A binder for this site faced a problem of mixed chemistry: small alanines sat among amides and charged side chains on a surface of helix, strand and loop. Covering the nonpolar parts meant also finding partners for the polar groups displaced from water.

The target was an HMA domain-containing protein from Bacteroidota, possibly just one domain of it: MKQMIINIPDMQSAHCQARVNNAVKEIDGVQIQNVEAGKIAISIASDNTKNEVVKAIEKAGYSVSSESSNNDSDCATGCCNN

The starting binder was an antibody Fv: VH: QVQLQQSGAELVRPGTSVKISCKASGYFYRHIEIGWVKQRPGHGLEWIGDIRFGDGETNYNEKFKGKATLTADTSSSTAYMQLSSLTSEDSAVYFCATEYSNSAYWGQGTTLTVSS VL: DIQMTQSSSSFSVSLGDRTTITCKASEDIYGFLAWFQQKPGNAPRLLISGASRLQTGVPSRFSGSGSGKDYTLSITSLQTEDVATYYCQQSYDPVSTFGGGTKLEIK

In silico complex, binder last:
Amino acid sequence: MKQMIINIPDMQSAHCQARVNNAVKEIDGVQIQNVEAGKIAISIASDNTKNEVVKAIEKAGYSVSSESSNNDSDCATGCCNN
Amino acid sequence: QVQLQQSGAELVRPGTSVKISCKASGYFYRHIEIGWVKQRPGHGLEWIGDIRFGDGETNYNEKFKGKATLTADTSSSTAYMQLSSLTSEDSAVYFCATEYSNSAYWGQGTTLTVSS
Amino acid sequence: DIQMTQSSSSFSVSLGDRTTITCKASEDIYGFLAWFQQKPGNAPRLLISGASRLQTGVPSRFSGSGSGKDYTLSITSLQTEDVATYYCQQSYDPVSTFGGGTKLEIK
């Protein structure tokens, strides 16, 4: 099992944390270690499981933070500038 | 420093509607979530519902469906709660609240008095 | 909706004593439980989130515990400023609910 932290800036309230928790906990090969404002700590079986976790978070309506992008879900035209 | 500023006290007649505002300042996040709470004098707290800025997603306590309507204007960082068909049972203090960075922030409360 | 029950509506407790306030959920809430303190004329103050996460600026004599349906707020060495009403709130369900509140008094 590989441990990691996923940053989710939009997941601030306890309600948001519960929604993300519920989306992630149903994925095979995932164990949730901690949920708090802006981040979730998980243990995963494989890198393919990580992709499933990210997909589930985004399907629940939350953006996952990455090194290459800071603004994503509202950019309908591809003209995302700061 | 996050702050929630609510509109002022309201004195209204039964059967009318009222709209209470909650302006967030000190931070702005496209997907912030504003919750609304009712407290009658001498009573506990009742969660009315919440609304998420950006997509406008709402959740309502079933007791308040048809009574409360939550809206938000993301560009002005303001959430609104409209209460309809007012009765004396709607007389209460109404709070808005949000959570950010493991902290909670509450508005000052808006007192609504429904009186004939 | 998930109902939250606080079994005692009030306690009288001696200064310096330990007390506990309990909260029971009608369904599992998986630790998505908060404790609030409210004094007359004020908005509620968050003390504990996630069942046990103490908020910044809250004295360490406050602690929270519990899992599943059963949760407890503990106050050790009770002080005069702790006279208030205490509410639990679950946020596991899309619609949050509060317990009925427990008023703490000094005898």
């Amino acid at each position: 099992m590989k441990q990691m932290i996923i940053n989710i800036p939009d997941m601030q309230s306890a309600h948001c944390q519960a929604r993300v928790n519920n989306a992630v906990k149903e994925i095979d090969g995932v164990q949730i270690q901690n949920v708090e404002a802006g981040k979730i700590a998980i243990s995963i079986a494989s890198d393919n499981t990580k992709n499933e976790v990210v997909k589930a978070i985004e399907k629940a309506g939350y953006s996952v933070s990455s090194e290459s992008s800071n603004n994503d879900s509202d950019c309908a035209t591809g003209c995302c500038n700061n | 420093q996050v702050q929630l500023q609510q509109s002022g006290a309201e004195l209204v007649r039964p059967g009318t509607s009222v709209k209470i505002s909650c302006k967030a300042s000190g931070y702005f996040y496209r997907h912030i979530e504003i919750g609304w709470v009712k407290q009658r004098p001498g009573h506990g707290l009742e969660w009315i519902g919440d609304i998420r800025f950006g997509d406008g997603e709402t959740n309502y306590n079933e007791k308040f469906k048809g009574k409360a309507t939550l809206t938000a204007d993301t560009s002005s960082s303001t959430a609104y709660m409209q209460l309809s068909s007012l009765t004396s049972e709607d007389s209460a203090v109404y709070f808005c609240a949000t959570e950010y960075s493991n902290s909670a922030y509450w508005g000052q409360g808006t007192t609504l008095t429904v009186s004939s | 909706d998930i109902q939250m029950t606080q079994s005692s509506s009030s306690f009288s407790v001696s200064l310096g004593d330990r007390t506990t306030i309990t909260c029971k959920a009608s369904e599992d809430i998986y630790g998505f439980l908060a404790w609030f303190q409210q004094k007359p004329g004020n908005a509620p103050r968050l003390l504990i989130s996630g069942a046990s996460r103490l908020q910044t600026g809250v004295p360490s004599r406050f602690s929270g515990s519990g899992s599943g349906k059963d949760y407890t707020l503990s106050i050790t060495s009770l002080q005069t400023e702790d006279v208030a009403t205490y509410y639990c709130q679950q946020s596991y369900d899309p619609v949050s609910t509060f317990g009925g509140g427990t008023k703490l008094e000094i005898k």

H: and L: mark the binder's heavy and light chains, each numbered sequentially; unprefixed residues belong to the target. All structures and binding effects here were computed, not measured. Each round mutated the baseline, the best design up to that point.

Following the first round's mutations, H:arginine 52 to glycine and H:asparagine 59 to aspartate, predicted binding was essentially unaltered. In CDR-H2, H:Arg52 had hydrogen-bonded to Tyr62 but lay near the like-charged Arg19, while H:Asn59 only brushed His15. Neither replacement made steady contact, and the H:Glu57 salt bridge to Arg19 disappeared. Relief from repulsion may have offset the lost bonds. The baseline stood.

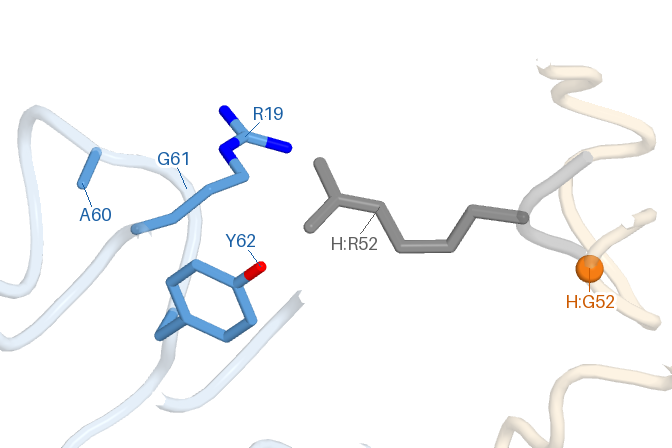
H:arginine 52 to glycine near Arg19 and Tyr62, with the old side chain gray, the new orange and target residues blue. Here and below, any dashes link polar atoms that lie close in one sampled model; the text follows the consensus of the predictions, so the two can differ.

Round two, H:arginine 30 to asparagine with L:tyrosine 92 to methionine, was predicted to be affinity-neutral. H:30 made no steady contact either way. In CDR-L3, L:Met92 still rested against Asn22 but lacked the tyrosine's hydrogen bonds to Asn22 and Lys25, suggesting that those bonds were worth little overall. Neither mutation was kept.

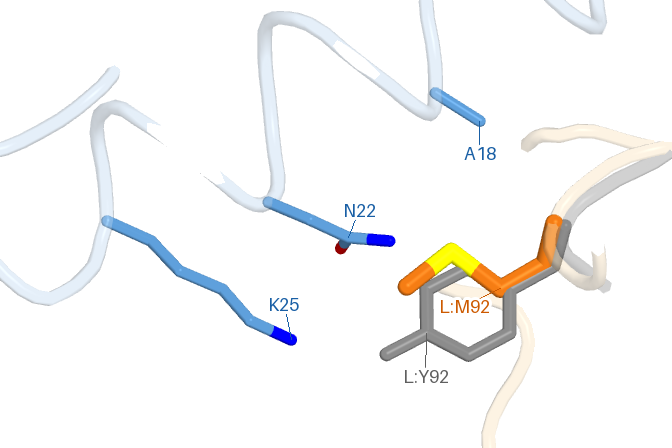
L:tyrosine 92 to methionine beside Ala18, Asn22 and Lys25.

For L:phenylalanine 32 to isoleucine, round three computed binding on a par with the baseline. The CDR-L1 ring had lain against Gln17, Ala18 and Asn21 on the target helix. The smaller isoleucine covered Ala14 and Ala18, and L:Asp93 gained a backbone hydrogen bond to His15. One nonpolar fit apparently substituted for another, and phenylalanine stayed.

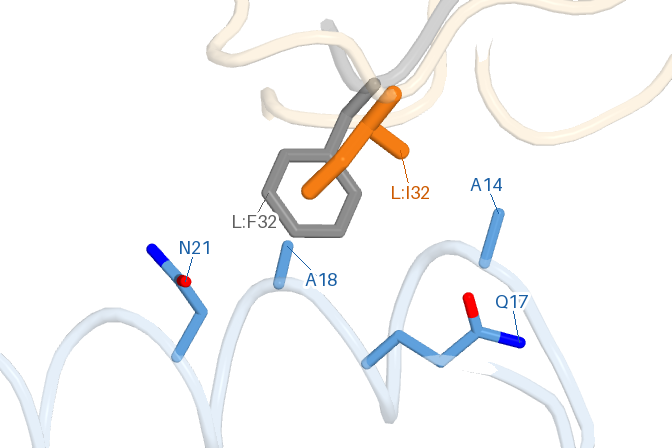
L:phenylalanine 32 to isoleucine against Ala14, Gln17, Ala18 and Asn21.

With H:tyrosine 29 to phenylalanine in round four, predicted engagement intensified. The CDR-H1 tyrosine had leaned on Pro9 and Asp10, yet the phenylalanine showed no steady contact in this model, so the contacts did not explain the gain. This variant became the baseline.

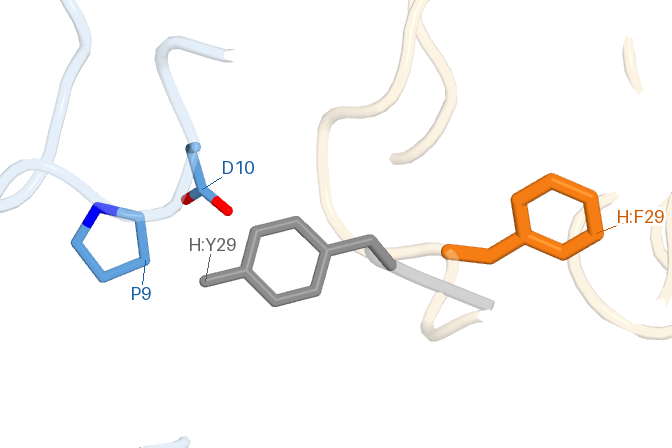
H:tyrosine 29 to phenylalanine near Pro9 and Asp10.

When round five combined H:tyrosine 100 to threonine with L:phenylalanine 32 to leucine, predicted binding went down sharply. The rings had covered Gln12 and the helix, respectively; without them, the binder could not be placed reliably. The earlier tolerance of isoleucine at L:32 cast suspicion on losing H:Tyr100, but leucine is shaped differently and neither mutation was tested alone. Both were discarded.

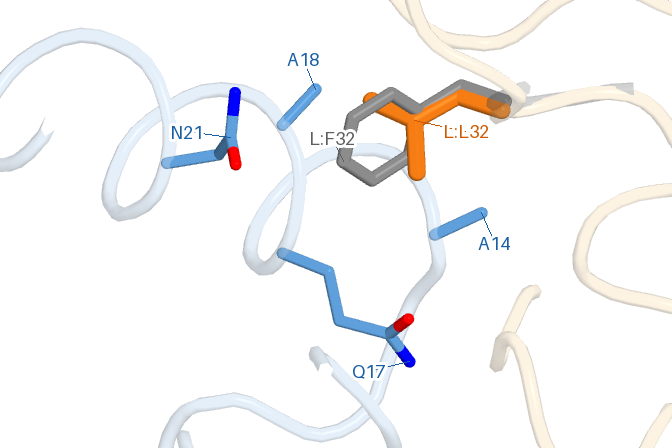
L:phenylalanine 32 to leucine, overlaid on the earlier pose, with Ala14, Gln17, Ala18 and Asn21.

After L:aspartate 93 to histidine and L:proline 94 to serine in round six, modelled binding was about the same. L:93 grazed His15 before and after, while L:Ser94 made only a glancing contact where the proline's backbone had hydrogen-bonded to His15. That bond seemed dispensable, and the baseline was retained.

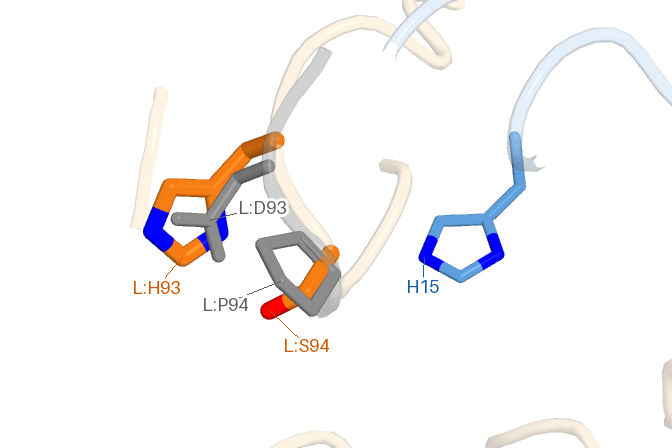
L:proline 94 to serine and L:aspartate 93 to histidine beside His15.

Round seven's mutation, L:tyrosine 92 to asparagine, was computed to be affinity-enhancing. The asparagine kept a hydrogen bond to Asn22, giving up the ring's packing and the bond to Lys25. Amides can both donate and accept hydrogen bonds, so a compact partner for Asn22 plausibly suited this spot better than bulky tyrosine or nonpolar methionine. It was carried forward.

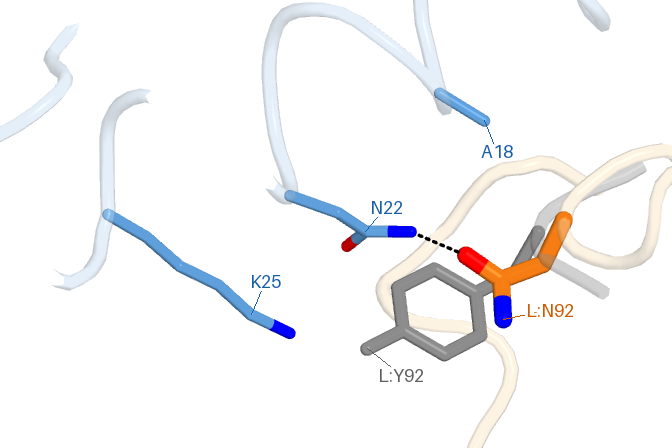
L:tyrosine 92 to asparagine with Ala18, Asn22 and Lys25.

Round eight examined H:serine 101 to aspartate with L:proline 94 to aspartate, and the prediction was a gain over the baseline. In CDR-H3, H:101 kept its backbone hydrogen bond to Gln12. L:Pro94 had only skimmed His15 in this baseline, whereas L:Asp94 hydrogen-bonded to it and formed a salt bridge with Arg19. That charge pairing offered the likeliest explanation, although the mutations were not separated. Both were adopted.

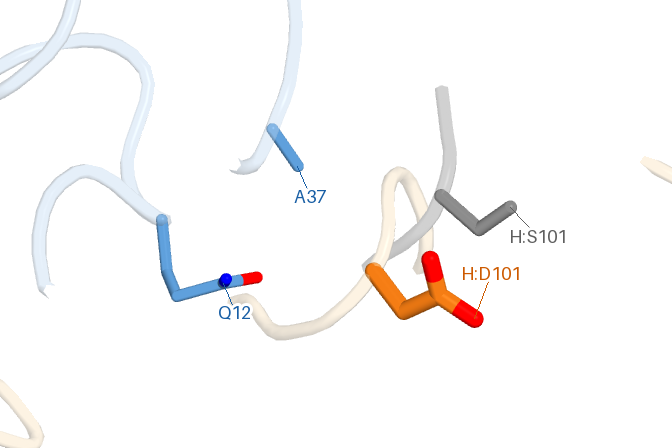
H:serine 101 to aspartate near Gln12 and Ala37.

In round nine, with H:phenylalanine 28 to valine and H:glutamate 99 to aspartate, engagement was expected to strengthen. H:Val28 lost the ring's faint contact with Thr77, and H:His31 stopped packing against Asp10. H:Asp99, though shorter than glutamate, still lay against Ser13 and hydrogen-bonded to the Ala14 backbone. No new contact accounted for the improvement. The pair joined the baseline.

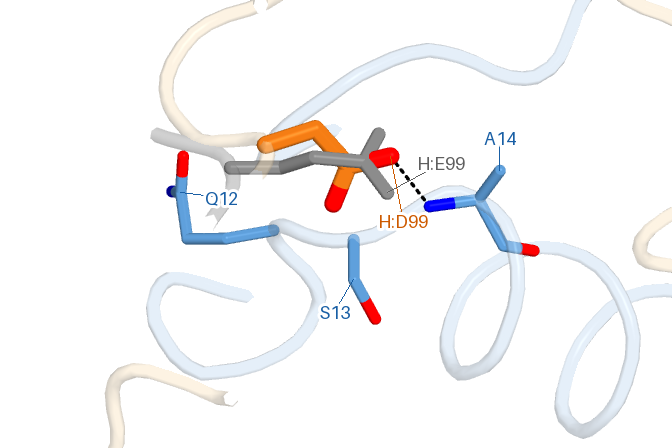
H:glutamate 99 to aspartate beside Gln12, Ser13 and Ala14.

With L:aspartate 93 to leucine in round ten, predicted binding stayed put. Both side chains were at the fringe of His15. Like the earlier histidine, leucine suggested that this position had little chemical preference. It was not kept.

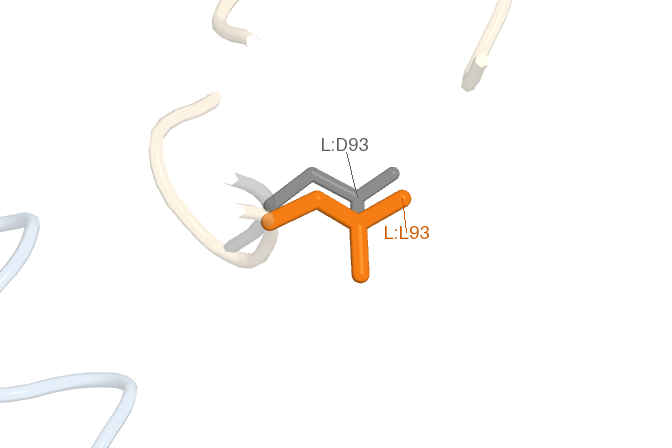
L:aspartate 93 to leucine, with no target residue close enough to be drawn.

Following H:phenylalanine 29 to lysine in round eleven, predicted binding was reduced. By now the phenylalanine had settled against Asp10 and Gln12, whereas lysine found no steady partner despite the nearby acid. A nonpolar ring seemed to serve this loop better than a flexible charge, and H:Phe29 remained.

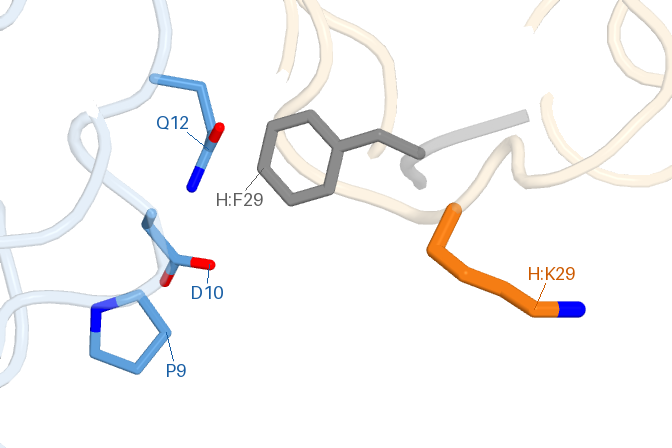
H:phenylalanine 29 to lysine near Pro9, Asp10 and Gln12.

Round twelve paired H:glutamate 33 to leucine with H:asparagine 102 to aspartate, and was modelled as affinity-reducing. H:Leu33 traded a hydrogen bond to Ser13 for packing against His15. H:Asn102 had bonded to Glu36 and the Ala37 backbone, but aspartate scarcely reached Ala37. Replacing an amide donor with a negative charge near Glu36 could have hurt, as could leaving Ser13 without its partner. The pair was dropped.

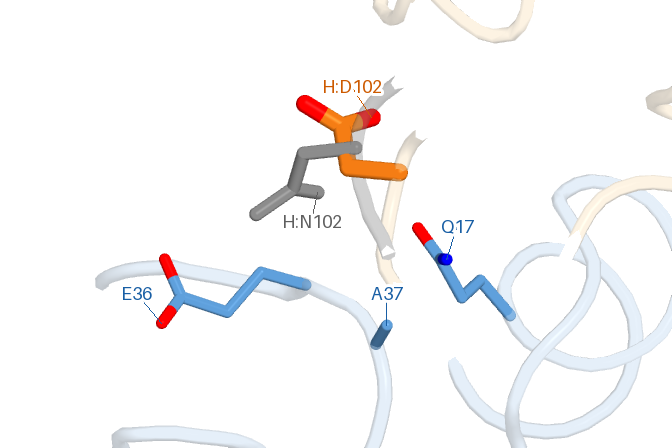
H:asparagine 102 to aspartate with Gln17, Glu36 and Ala37.

For L:phenylalanine 32 to tyrosine, round thirteen predicted a large loss relative to the baseline. The ring still covered Gln17, Ala18 and Asn21, but H:Asn102 lost its hydrogen bond to Glu36. The added hydroxyl may have been poorly accommodated where isoleucine had been tolerated, though the contacts hardly explained so large an effect. Phenylalanine was retained.

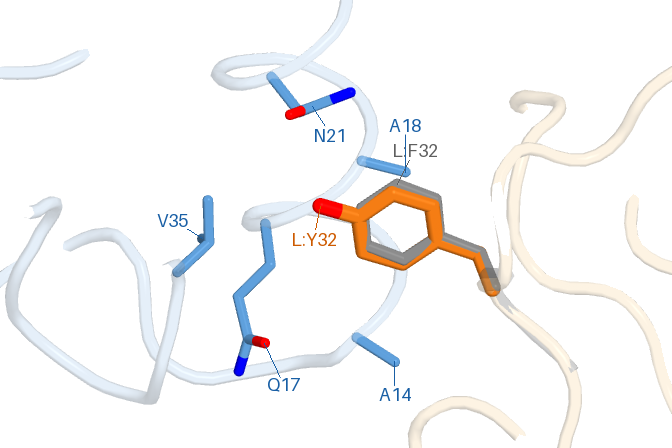
L:phenylalanine 32 to tyrosine, with the old binder overlaid on the new pose, near Gln17, Ala18, Asn21 and Val35.

With H:glutamate 33 to proline and H:asparagine 102 to threonine in round fourteen, modelled engagement faded greatly. Their hydrogen bonds gave way to marginal contacts with Ser13 and Ala37, respectively. The binder shifted, losing the H:Phe29 packing and the H:Asp101 backbone bond to Gln12. These polar positions may have anchored the pose, but their individual roles stayed unresolved. Neither mutation survived.

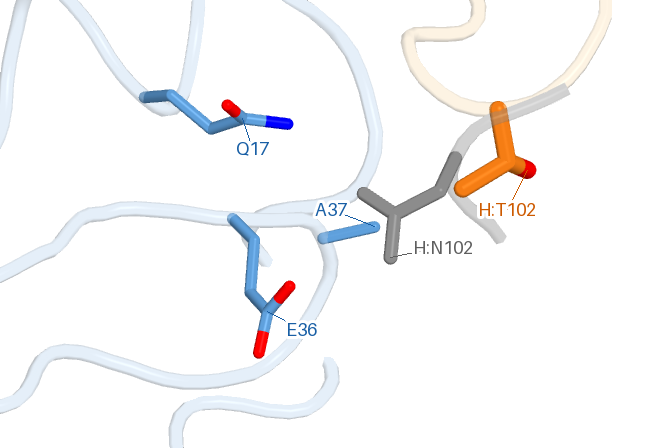
H:asparagine 102 to threonine beside Gln17, Glu36 and Ala37.

Under L:aspartate 94 to phenylalanine in round fifteen, predicted binding went down. The ring lay against His15 and Arg19 but replaced neither the hydrogen bond nor the salt bridge. This single mutation supported a preference for carboxylate chemistry here, and L:Asp94 stayed.

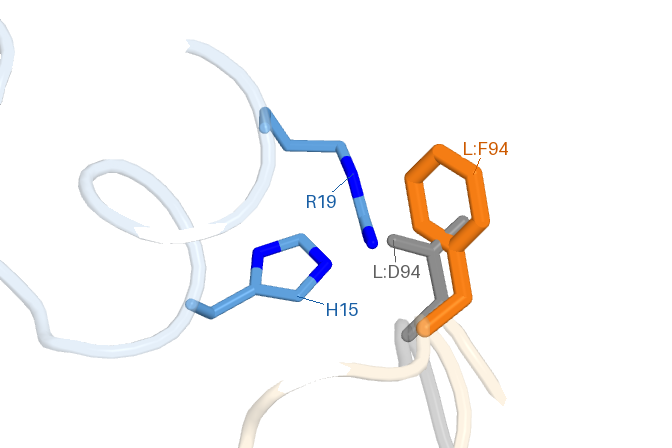
L:aspartate 94 to phenylalanine against His15 and Arg19.

The best design was therefore the baseline from round nine, carrying H:Val28, H:Phe29, H:Asp99, H:Asp101, L:Asn92 and L:Asp94. Its interface was modelled with confidence, and it was predicted to bind far better than the start.

Its sequence was: VH: QVQLQQSGAELVRPGTSVKISCKASGYVFRHIEIGWVKQRPGHGLEWIGDIRFGDGETNYNEKFKGKATLTADTSSSTAYMQLSSLTSEDSAVYFCATDYDNSAYWGQGTTLTVSS VL: DIQMTQSSSSFSVSLGDRTTITCKASEDIYGFLAWFQQKPGNAPRLLISGASRLQTGVPSRFSGSGSGKDYTLSITSLQTEDVATYYCQQSNDDVSTFGGGTKLEIK

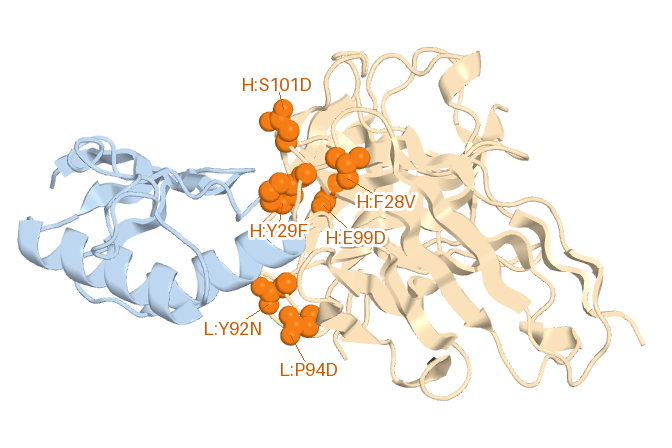
The final complex, with the target pale blue, the binder pale orange and side chains differing from the start as orange spheres.

Along the target helix, the predictions favored an acid at L:94 for His15 and Arg19, a compact amide at L:92 for Asn22, and a nonpolar side chain at L:32, either phenylalanine or isoleucine. At the loop around Gln12 they favored phenylalanine at H:29. On evidence from paired mutations only, they also favored keeping H:Tyr100 against Gln12, H:Glu33 for Ser13 and H:Asn102 for Glu36 and Ala37, with aspartates at H:99 and H:101. L:93 tolerated varied chemistry. The choices to avoid were tyrosine at L:32, lysine at H:29, phenylalanine at L:94, shrinking the H:100 and L:32 rings together, and removing the hydrogen bonds of H:33 and H:102 together.